User: The target is an anti-sigma factor antagonist from Paenibacillaceae, and the binder is a nanobody.

Target: MNSMLELNIVPFDAGLSVTLKGDLDQQAEQKIRSVLDWEDGLGEDRRYLILNLHEVNFINSAGMALLIRIARAGRKKGFHTFICGASAHYQKLFRMVGLTEYVMLYPDDYAALQRIEALESGV

Starting design: EVQLVESGGRLVRTGGSLRLSCAASGLPVGLYAMSWFRQAPGKEREVVADINRRSGSTWHADFVKGRFTISRDNAKNTVYLQMNSLKPEDTAVYYCARTGFRRRRLTLHWGQGTQVTVSS

In silico complex, binder last:
Amino acid sequence: MNSMLELNIVPFDAGLSVTLKGDLDQQAEQKIRSVLDWEDGLGEDRRYLILNLHEVNFINSAGMALLIRIARAGRKKGFHTFICGASAHYQKLFRMVGLTEYVMLYPDDYAALQRIEALESGV
Amino acid sequence: EVQLVESGGRLVRTGGSLRLSCAASGLPVGLYAMSWFRQAPGKEREVVADINRRSGSTWHADFVKGRFTISRDNAKNTVYLQMNSLKPEDTAVYYCARTGFRRRRLTLHWGQGTQVTVSS
Repeated sequence: MNSMLELNIVPFDAGLSVTLKGDLDQQAEQKIRSVLDWEDGLGEDRRYLILNLHEVNFINSAGMALLIRIARAGRKKGFHTFICGASAHYQKLFRMVGLTEYVMLYPDDYAALQRIEALESGV
Repeated sequence: EVQLVESGGRLVRTGGSLRLSCAASGLPVGLYAMSWFRQAPGKEREVVADINRRSGSTWHADFVKGRFTISRDNAKNTVYLQMNSLKPEDTAVYYCARTGFRRRRLTLHWGQGTQVTVSS
């Protein structure tokens, strides 16, 4: 089995938009940390992390735990984690494992960005 | 209308240093988030560093932290990437990019790129 997680990160003023392609499994943490060490935060003045899972094929228990760790780190480092593009199946699993206590779920990056735009306006 | 022109890429030895420049025309670099990306042969383009439009604070991908530094000079309308302690793995075409959020879409505009080759 050849699991090749790929990351596409697009920075913007308020945050980072991360599109994940492939599998979220035991090898995903090292791959993501090689580009983005979330425990250091997102940089000054960046408060939003969008994780777009539209191109994620599979998430196992290690991947679920990773998502939880990233979102929990956000609370410590002052950033909010938004998850978008997950299937209905994984949205149910996210609720069951308690991930939704730490993240906001959106259908796509358009909806997540709309919410961020409203939050940045402060009204 | 908007052009980003990268320069400064060349062949350097492992351990060497190099400064890349990105001259912008048609836009002030202080009005946009500006980033450096790179693309090694056979790999996808990956973000290297970014400078925040409003605050000027910077972010660097972990694989370049401590070695690369992004900066900008608004008077010269230019963004820089200072690269130190270069490794063969840094061999890539480097692109300057304007990143933006417009009409609820993330957009990227980048130039032609400049080749950096790090030899052993």

How does this design sit on the target?

Expert: Numbering runs sequentially along each chain, without an antibody scheme. In the binder's CDR3, Phe101, Leu106 and Leu108 cover a hydrophobic patch formed by target strand residues Val10 and Phe12 and helix residue Leu113. Nearby, Thr99 hydrogen-bonds to the backbone of target Pro11, while Arg104 and Arg105 lie against target Tyr110.

In CDR2, Asn52 and Arg53 hold target loop residue Asp13, Asp50 pairs with target Arg46, and Trp59 rests on target Leu16 and Leu36. The framework contributes too, through Val47, Asp62, Phe63 and Lys65.

All structures and outcomes here are computed predictions, not laboratory measurements. Each variant is compared with the incumbent, the best design so far.

User: What does D50F/T99Q/L106T do?

Expert: It is predicted to diminish binding. The original residues supply a salt bridge to target Arg46, a hydrogen bond to target Pro11 and packing on the hydrophobic patch. The variant cannot be placed reliably, so its contacts are unknown, and no single substitution can take the blame.

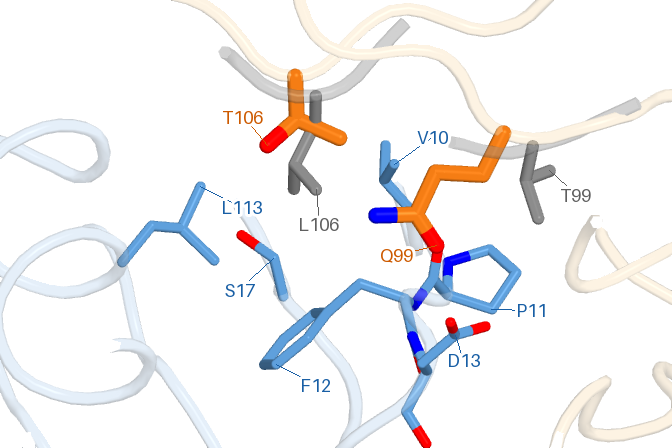
L106T and T99Q near target Val10, Pro11, Phe12 and Leu113, with old side chains gray, new ones orange and target residues blue. Throughout, dashed lines are the polar contacts of just the one model drawn; the discussion ignores those that don't recur across predictions.

User: What about L106H alone?

Expert: Predicted binding is weaker. Binder Leu106 nestles among target Val10, Phe12 and Leu113. Histidine yields no dependable pose, but a polar ring is plausibly a poor match for three nonpolar neighbours.

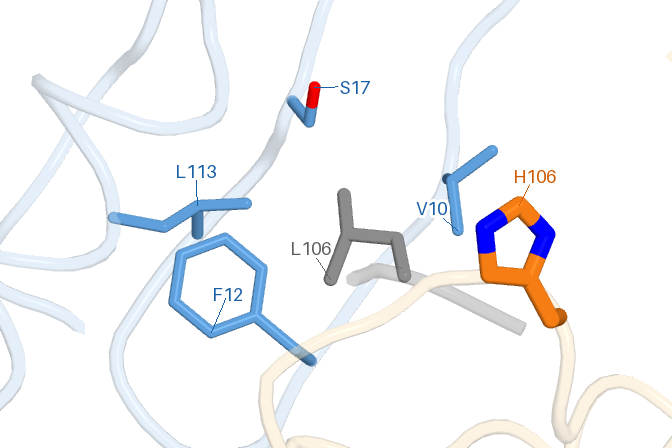
L106H laid onto the incumbent's pose, beside target Val10, Phe12, Ser17 and Leu113.

User: And L106W?

Expert: This variant is also less likely to bind, by the model, and its placement is uncertain. Tryptophan is hydrophobic but much larger than leucine, which suggests that the space between the target's strand and helix selects for shape as well.

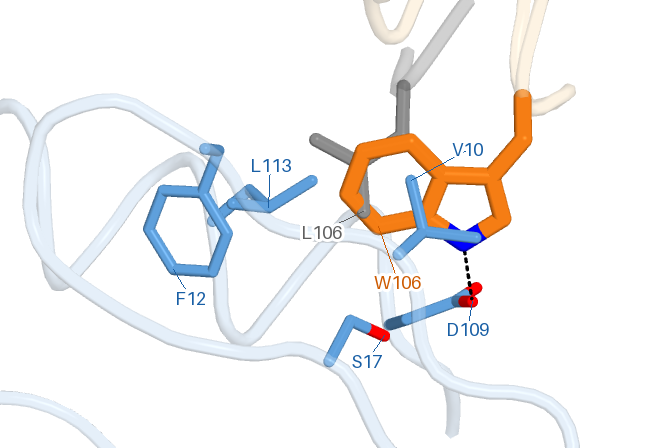
L106W with target Val10, Phe12, Ser17, Asp109 and Leu113.

User: How does T99I fare?

Expert: Predicted binding is reduced. Isoleucine keeps threonine's branching but lacks the hydroxyl that bonds to the backbone of target Pro11. Losing that bond is a likely cause, though there is no trustworthy structure to confirm it.

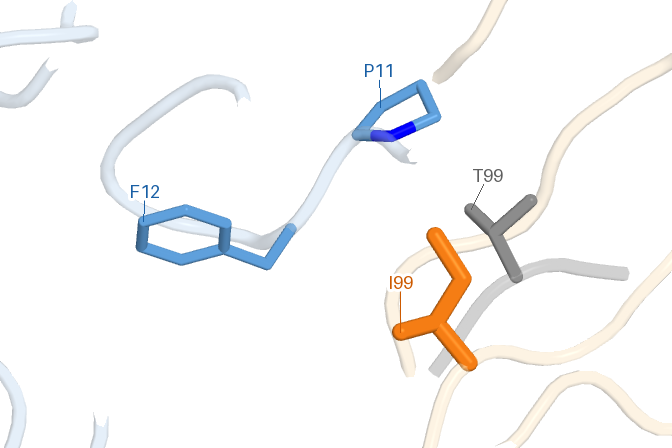
T99I beside target Pro11 and Phe12.

User: What happens with R53G?

Expert: Predicted binding is essentially unchanged, so the starting design stays the incumbent. Binder Arg53 meets target Asp13 through packing, a salt bridge and a backbone hydrogen bond. Glycine keeps only the backbone bond, so the arginine side chain appears dispensable.

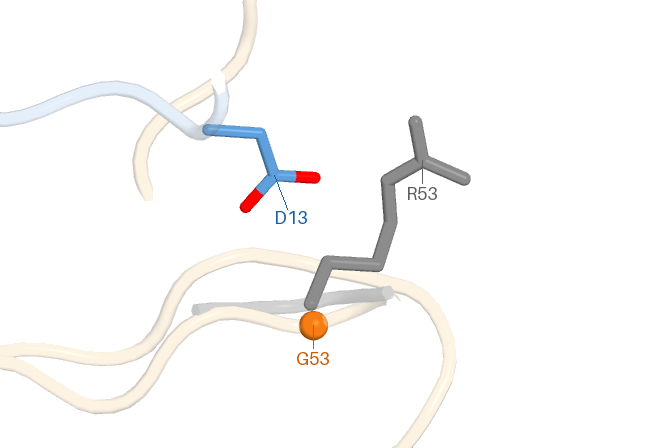
R53G next to target Asp13.

User: And R54E/F101R/L106W?

Expert: The combination is predicted to diminish binding, and it has no well-defined pose. It removes the arginine that pairs with target Glu120 and puts a charge where phenylalanine touches target Leu113. Both could hurt, but L106W is unfavorable alone, so their share is unknown.

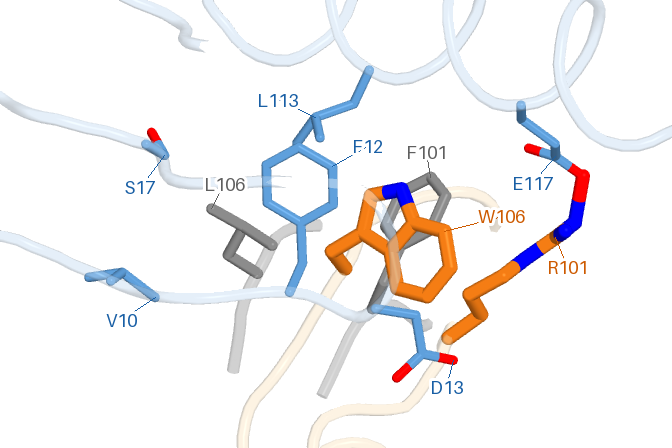
L106W and F101R among target Val10, Phe12, Leu113 and Glu117.

User: What does T99L give?

Expert: Weaker predicted binding, with no reliable view of the new contacts. Like isoleucine, leucine has no side-chain donor for the backbone of target Pro11. Two differently shaped hydrophobes falling short points to a need for threonine's hydroxyl, its small size, or both.

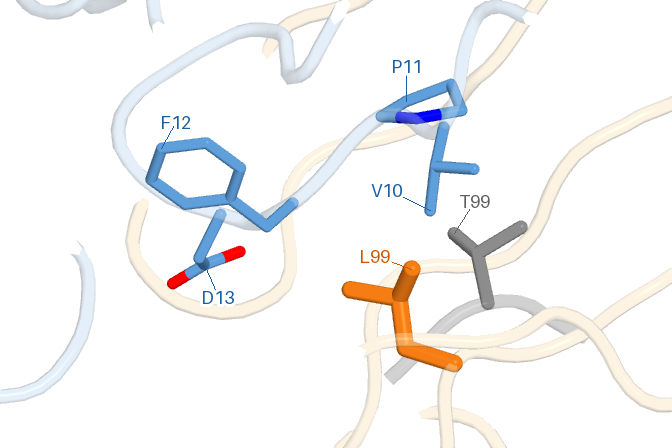
T99L with target Val10, Pro11, Phe12 and Asp13.

User: What is the effect of L106D?

Expert: Predicted binding is reduced, and the complex is poorly defined. Aspartate would put a short, charged side chain where leucine covers target Val10, Phe12 and Leu113. Stripping water from a carboxylate in such a nonpolar spot is probably costly.

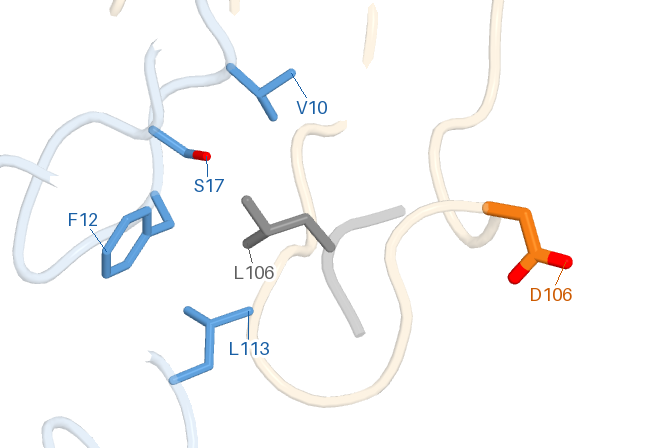
L106D laid onto the incumbent's pose, near target Val10, Phe12, Ser17 and Leu113.

User: How about R104G?

Expert: It is predicted to boost binding greatly, and this variant becomes the incumbent. Binder Arg104 hydrogen-bonds to target Tyr110 and lies against that residue and Gln114. Glycine gives up these contacts, and its backbone bonds to target Glu117 instead. The backbone of binder Arg103 now does the same, and binder Phe101 gains packing on target Phe12 and Ile116.

Removing the long side chain probably lets CDR3 settle more closely on the helix. A residue can make respectable contacts while keeping its neighbours from better ones.

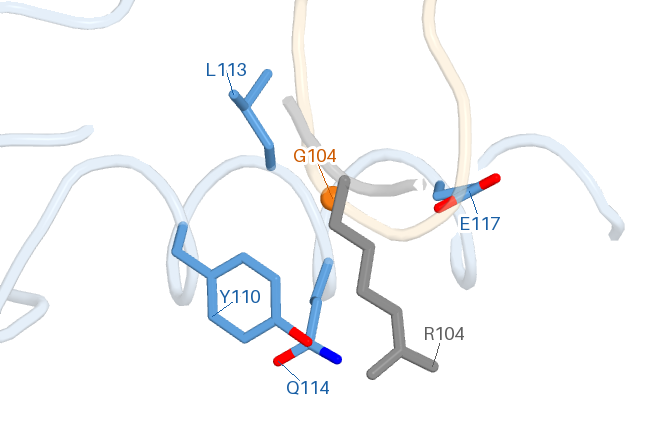
R104G beside target Tyr110, Leu113, Gln114 and Glu117.

User: What does S55G do on that background?

Expert: Predicted binding is much weaker. Binder Ser55, in CDR2, hydrogen-bonds to target loop residue Asp45, whereas glycine only grazes target Glu44. The surroundings rearrange: binder Asn52 loses its bond to the backbone of target Asp13, binder Arg53 loses its salt bridge there, and binder Trp59 leaves target Leu16.

New hydrogen bonds form to target Asp13, Glu44 and Asp45, but they evidently do not compensate. The serine hydroxyl may hold the whole loop in register.

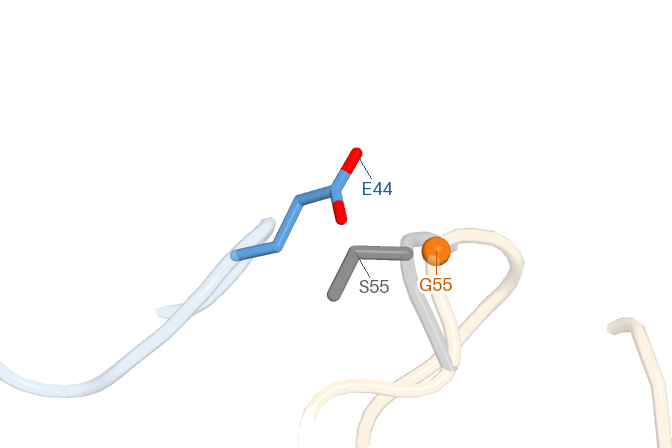
S55G near target Glu44, with the incumbent laid onto the variant's pose.

User: And N52K/F101D/R103K?

Expert: This variant is far less likely to bind, by the model, and it finds no convincing pose. In the incumbent, Asn52 holds target Asp13, Phe101 lies on target Phe12, Leu113, Ile116 and Glu117, and the backbone of binder Arg103 bonds to that glutamate. F101D is a reasonable suspect, since it brings a negative charge to a mostly hydrophobic site beside another acid, but no variant isolates it.

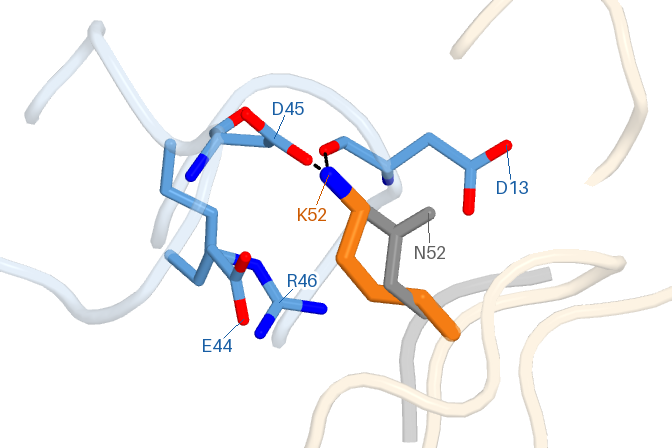
N52K with target Asp13, Glu44, Asp45 and Arg46.

User: What about N52R?

Expert: Predicted binding is stronger, so N52R joins R104G in the incumbent. Arginine, like asparagine, rests against target Asp13 and hydrogen-bonds to its backbone, so these contacts do not explain the gain. A long, positive side chain may suit the acidic neighbourhood of target Asp13, Glu44 and Asp45. Lysine appears only alongside other substitutions, so it is no clean test of that idea.

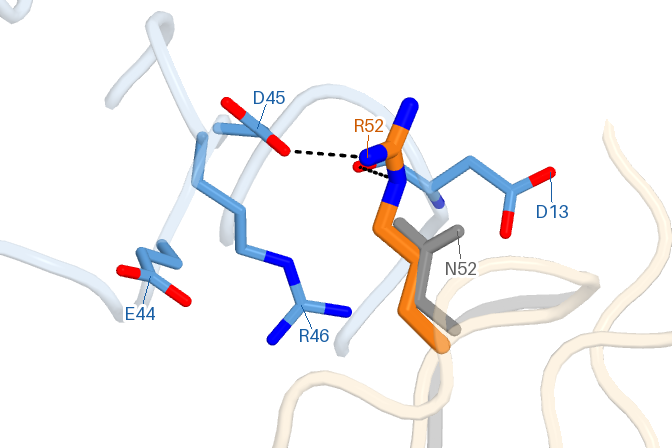
N52R with target Asp13, Glu44, Asp45 and Arg46.

User: How does L31N/R53W/F101L fare?

Expert: Predicted binding is improved, and all three substitutions pass into the incumbent. In CDR1, Asn31 touches target Asp13, where leucine has no lasting contact. Binder Trp53 gives up arginine's packing and salt bridge on Asp13 and finds no steady partner. Binder Leu101 keeps phenylalanine's contacts with target Phe12, Leu113 and Glu117, but not Ile116.

Elsewhere, binder Ala33 and Thr99 gain packing on target Phe12 and Pro11, respectively, and binder Glu44 is no longer close to the like charge of target Glu6. A snugger fit along the strand may outweigh the losses, though the credit belongs to the set.

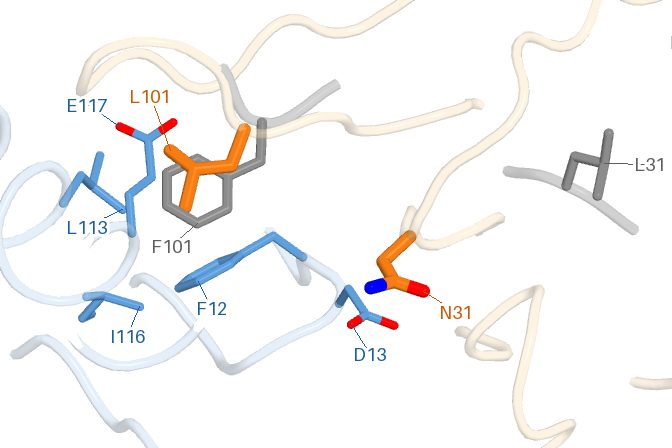
F101L and L31N among target Phe12, Asp13, Leu113, Ile116 and Glu117.

User: What happens with T99Y/R103W/L108E?

Expert: It is predicted to diminish binding sharply. Binder Tyr99 lies on target Val10 and Phe12 but lacks threonine's bond to the Pro11 backbone. Binder Glu108 loses leucine's hold on target Val10, while Trp103 preserves the backbone bond to target Glu117. Contacts in CDR1 and CDR2 shift as well.

The changes at 99 and 108 seem the likeliest causes, and the first agrees with T99I and T99L, but their effects cannot be separated.

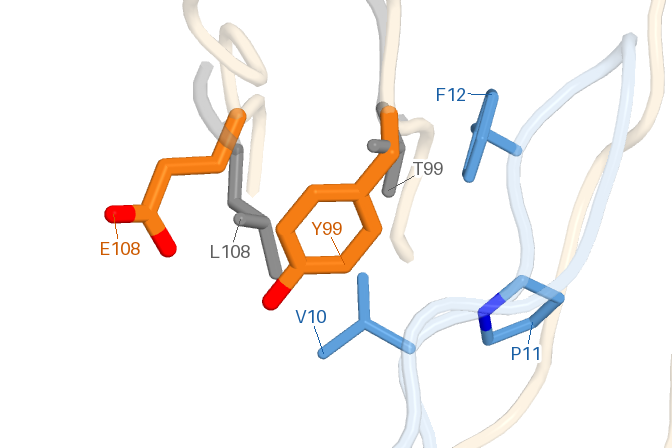
T99Y and L108E beside target Val10, Pro11 and Phe12.

User: And A33V?

Expert: Predicted binding is about the same, so the incumbent keeps alanine. Binder Ala33 touches only target Phe12, and valine reaches Pro11 and Asp13 too. Meanwhile, binder Arg52 loses its salt bridge to target Asp13 and its bonds to the backbones of Asp13 and Asp45. The extra packing and the lost polar contacts may cancel.

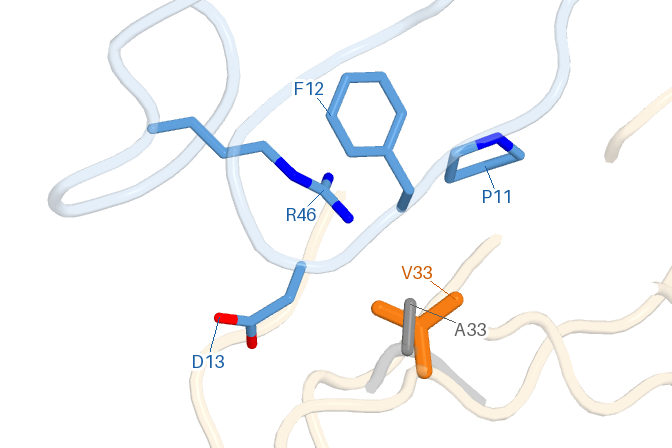
A33V with target Pro11, Phe12, Asp13 and Arg46.

User: What does R103G give?

Expert: No real change in predicted binding, and the incumbent stands. Binder residue 103 bonds to target Glu117 through its backbone, which glycine does too. The side chain seems to add little.

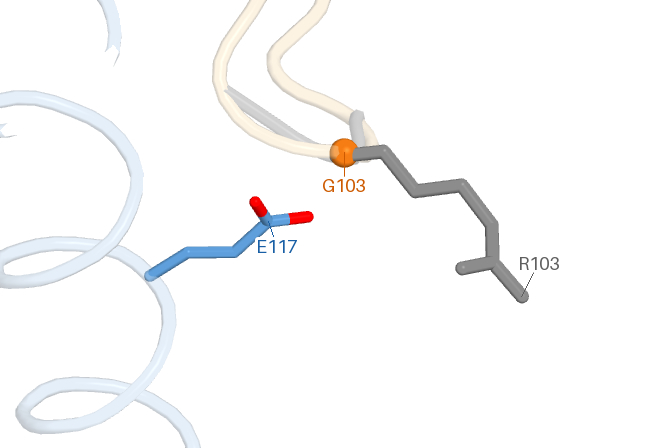
R103G next to target Glu117.

User: How about N31A?

Expert: Predicted binding holds roughly level, so Asn31 stays. Alanine still touches target Asp13, although binder Arg52 loses its bond to the backbone of target Asp45 and binder Glu44 again approaches target Glu6. The amide at position 31 does not appear essential.

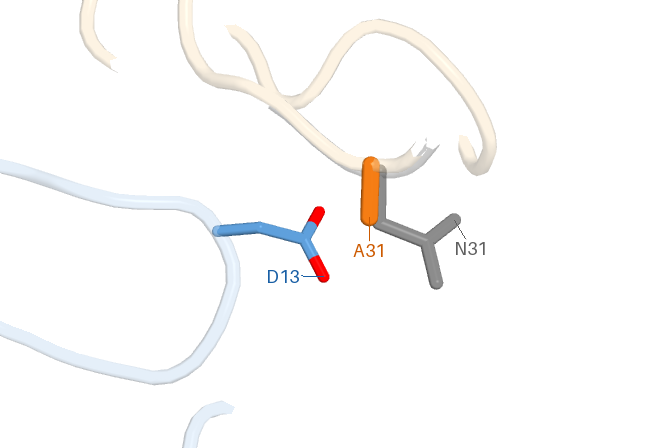
N31A beside target Asp13.

User: What does D50Y/L101T/L106V do?

Expert: Predicted binding is greatly reduced, and the variant's position on the target is unresolved. Tyrosine cannot replace the salt bridge from binder Asp50 to target Arg46. Threonine and valine are both shorter than the leucines that cover target Phe12 and Leu113, so they may leave the patch underfilled. Any of the three could contribute.

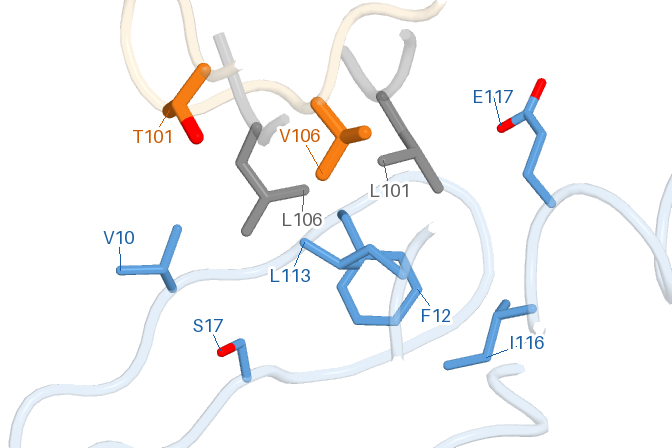
L106V and L101T among target Val10, Phe12, Leu113, Ile116 and Glu117.

User: Which design ranks highest overall?

Expert: The one carrying L31N/N52R/R53W/F101L/R104G. Its predicted binding is far stronger than the starting design's, and its interface is modelled with confidence.

Final design: EVQLVESGGRLVRTGGSLRLSCAASGLPVGNYAMSWFRQAPGKEREVVADIRWRSGSTWHADFVKGRFTISRDNAKNTVYLQMNSLKPEDTAVYYCARTGLRRGRLTLHWGQGTQVTVSS

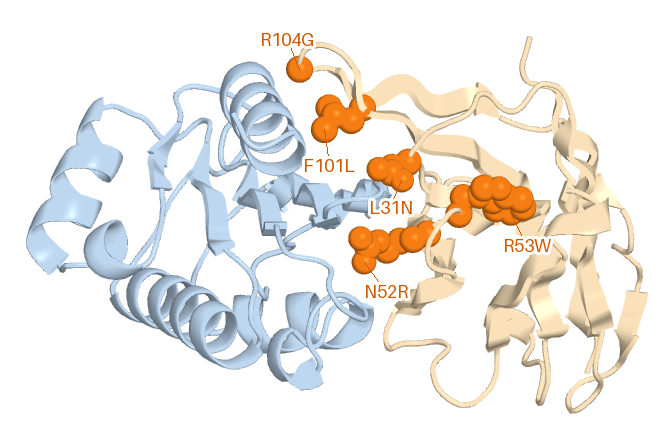
The whole final complex, with the target pale blue, the binder pale orange and the side chains that differ from the start as orange spheres.

User: What does this target want from a binder?

Expert: The predictions favor well-fitted nonpolar side chains over target Val10, Phe12 and Leu113: leucine at binder positions 106 and 108, and leucine or phenylalanine at 101. They favor threonine at 99, bonding to the backbone of target Pro11, and glycine at 104, where the CDR3 backbone meets target Glu117.

Facing the target's acidic loops, they favor arginine at binder position 52 and serine at 55. Binder Asp50 pairs with target Arg46, and binder Val47, Trp59, Asp62, Phe63 and Lys65 extend the interface, though none of these is tested alone. Binder positions 31, 33, 53 and 103 appear more tolerant.

The predictions disfavor polar, charged or oversized residues at 106, larger hydrophobes in place of Thr99, loss of the hydroxyl at 55, and the long arginine side chain at 104.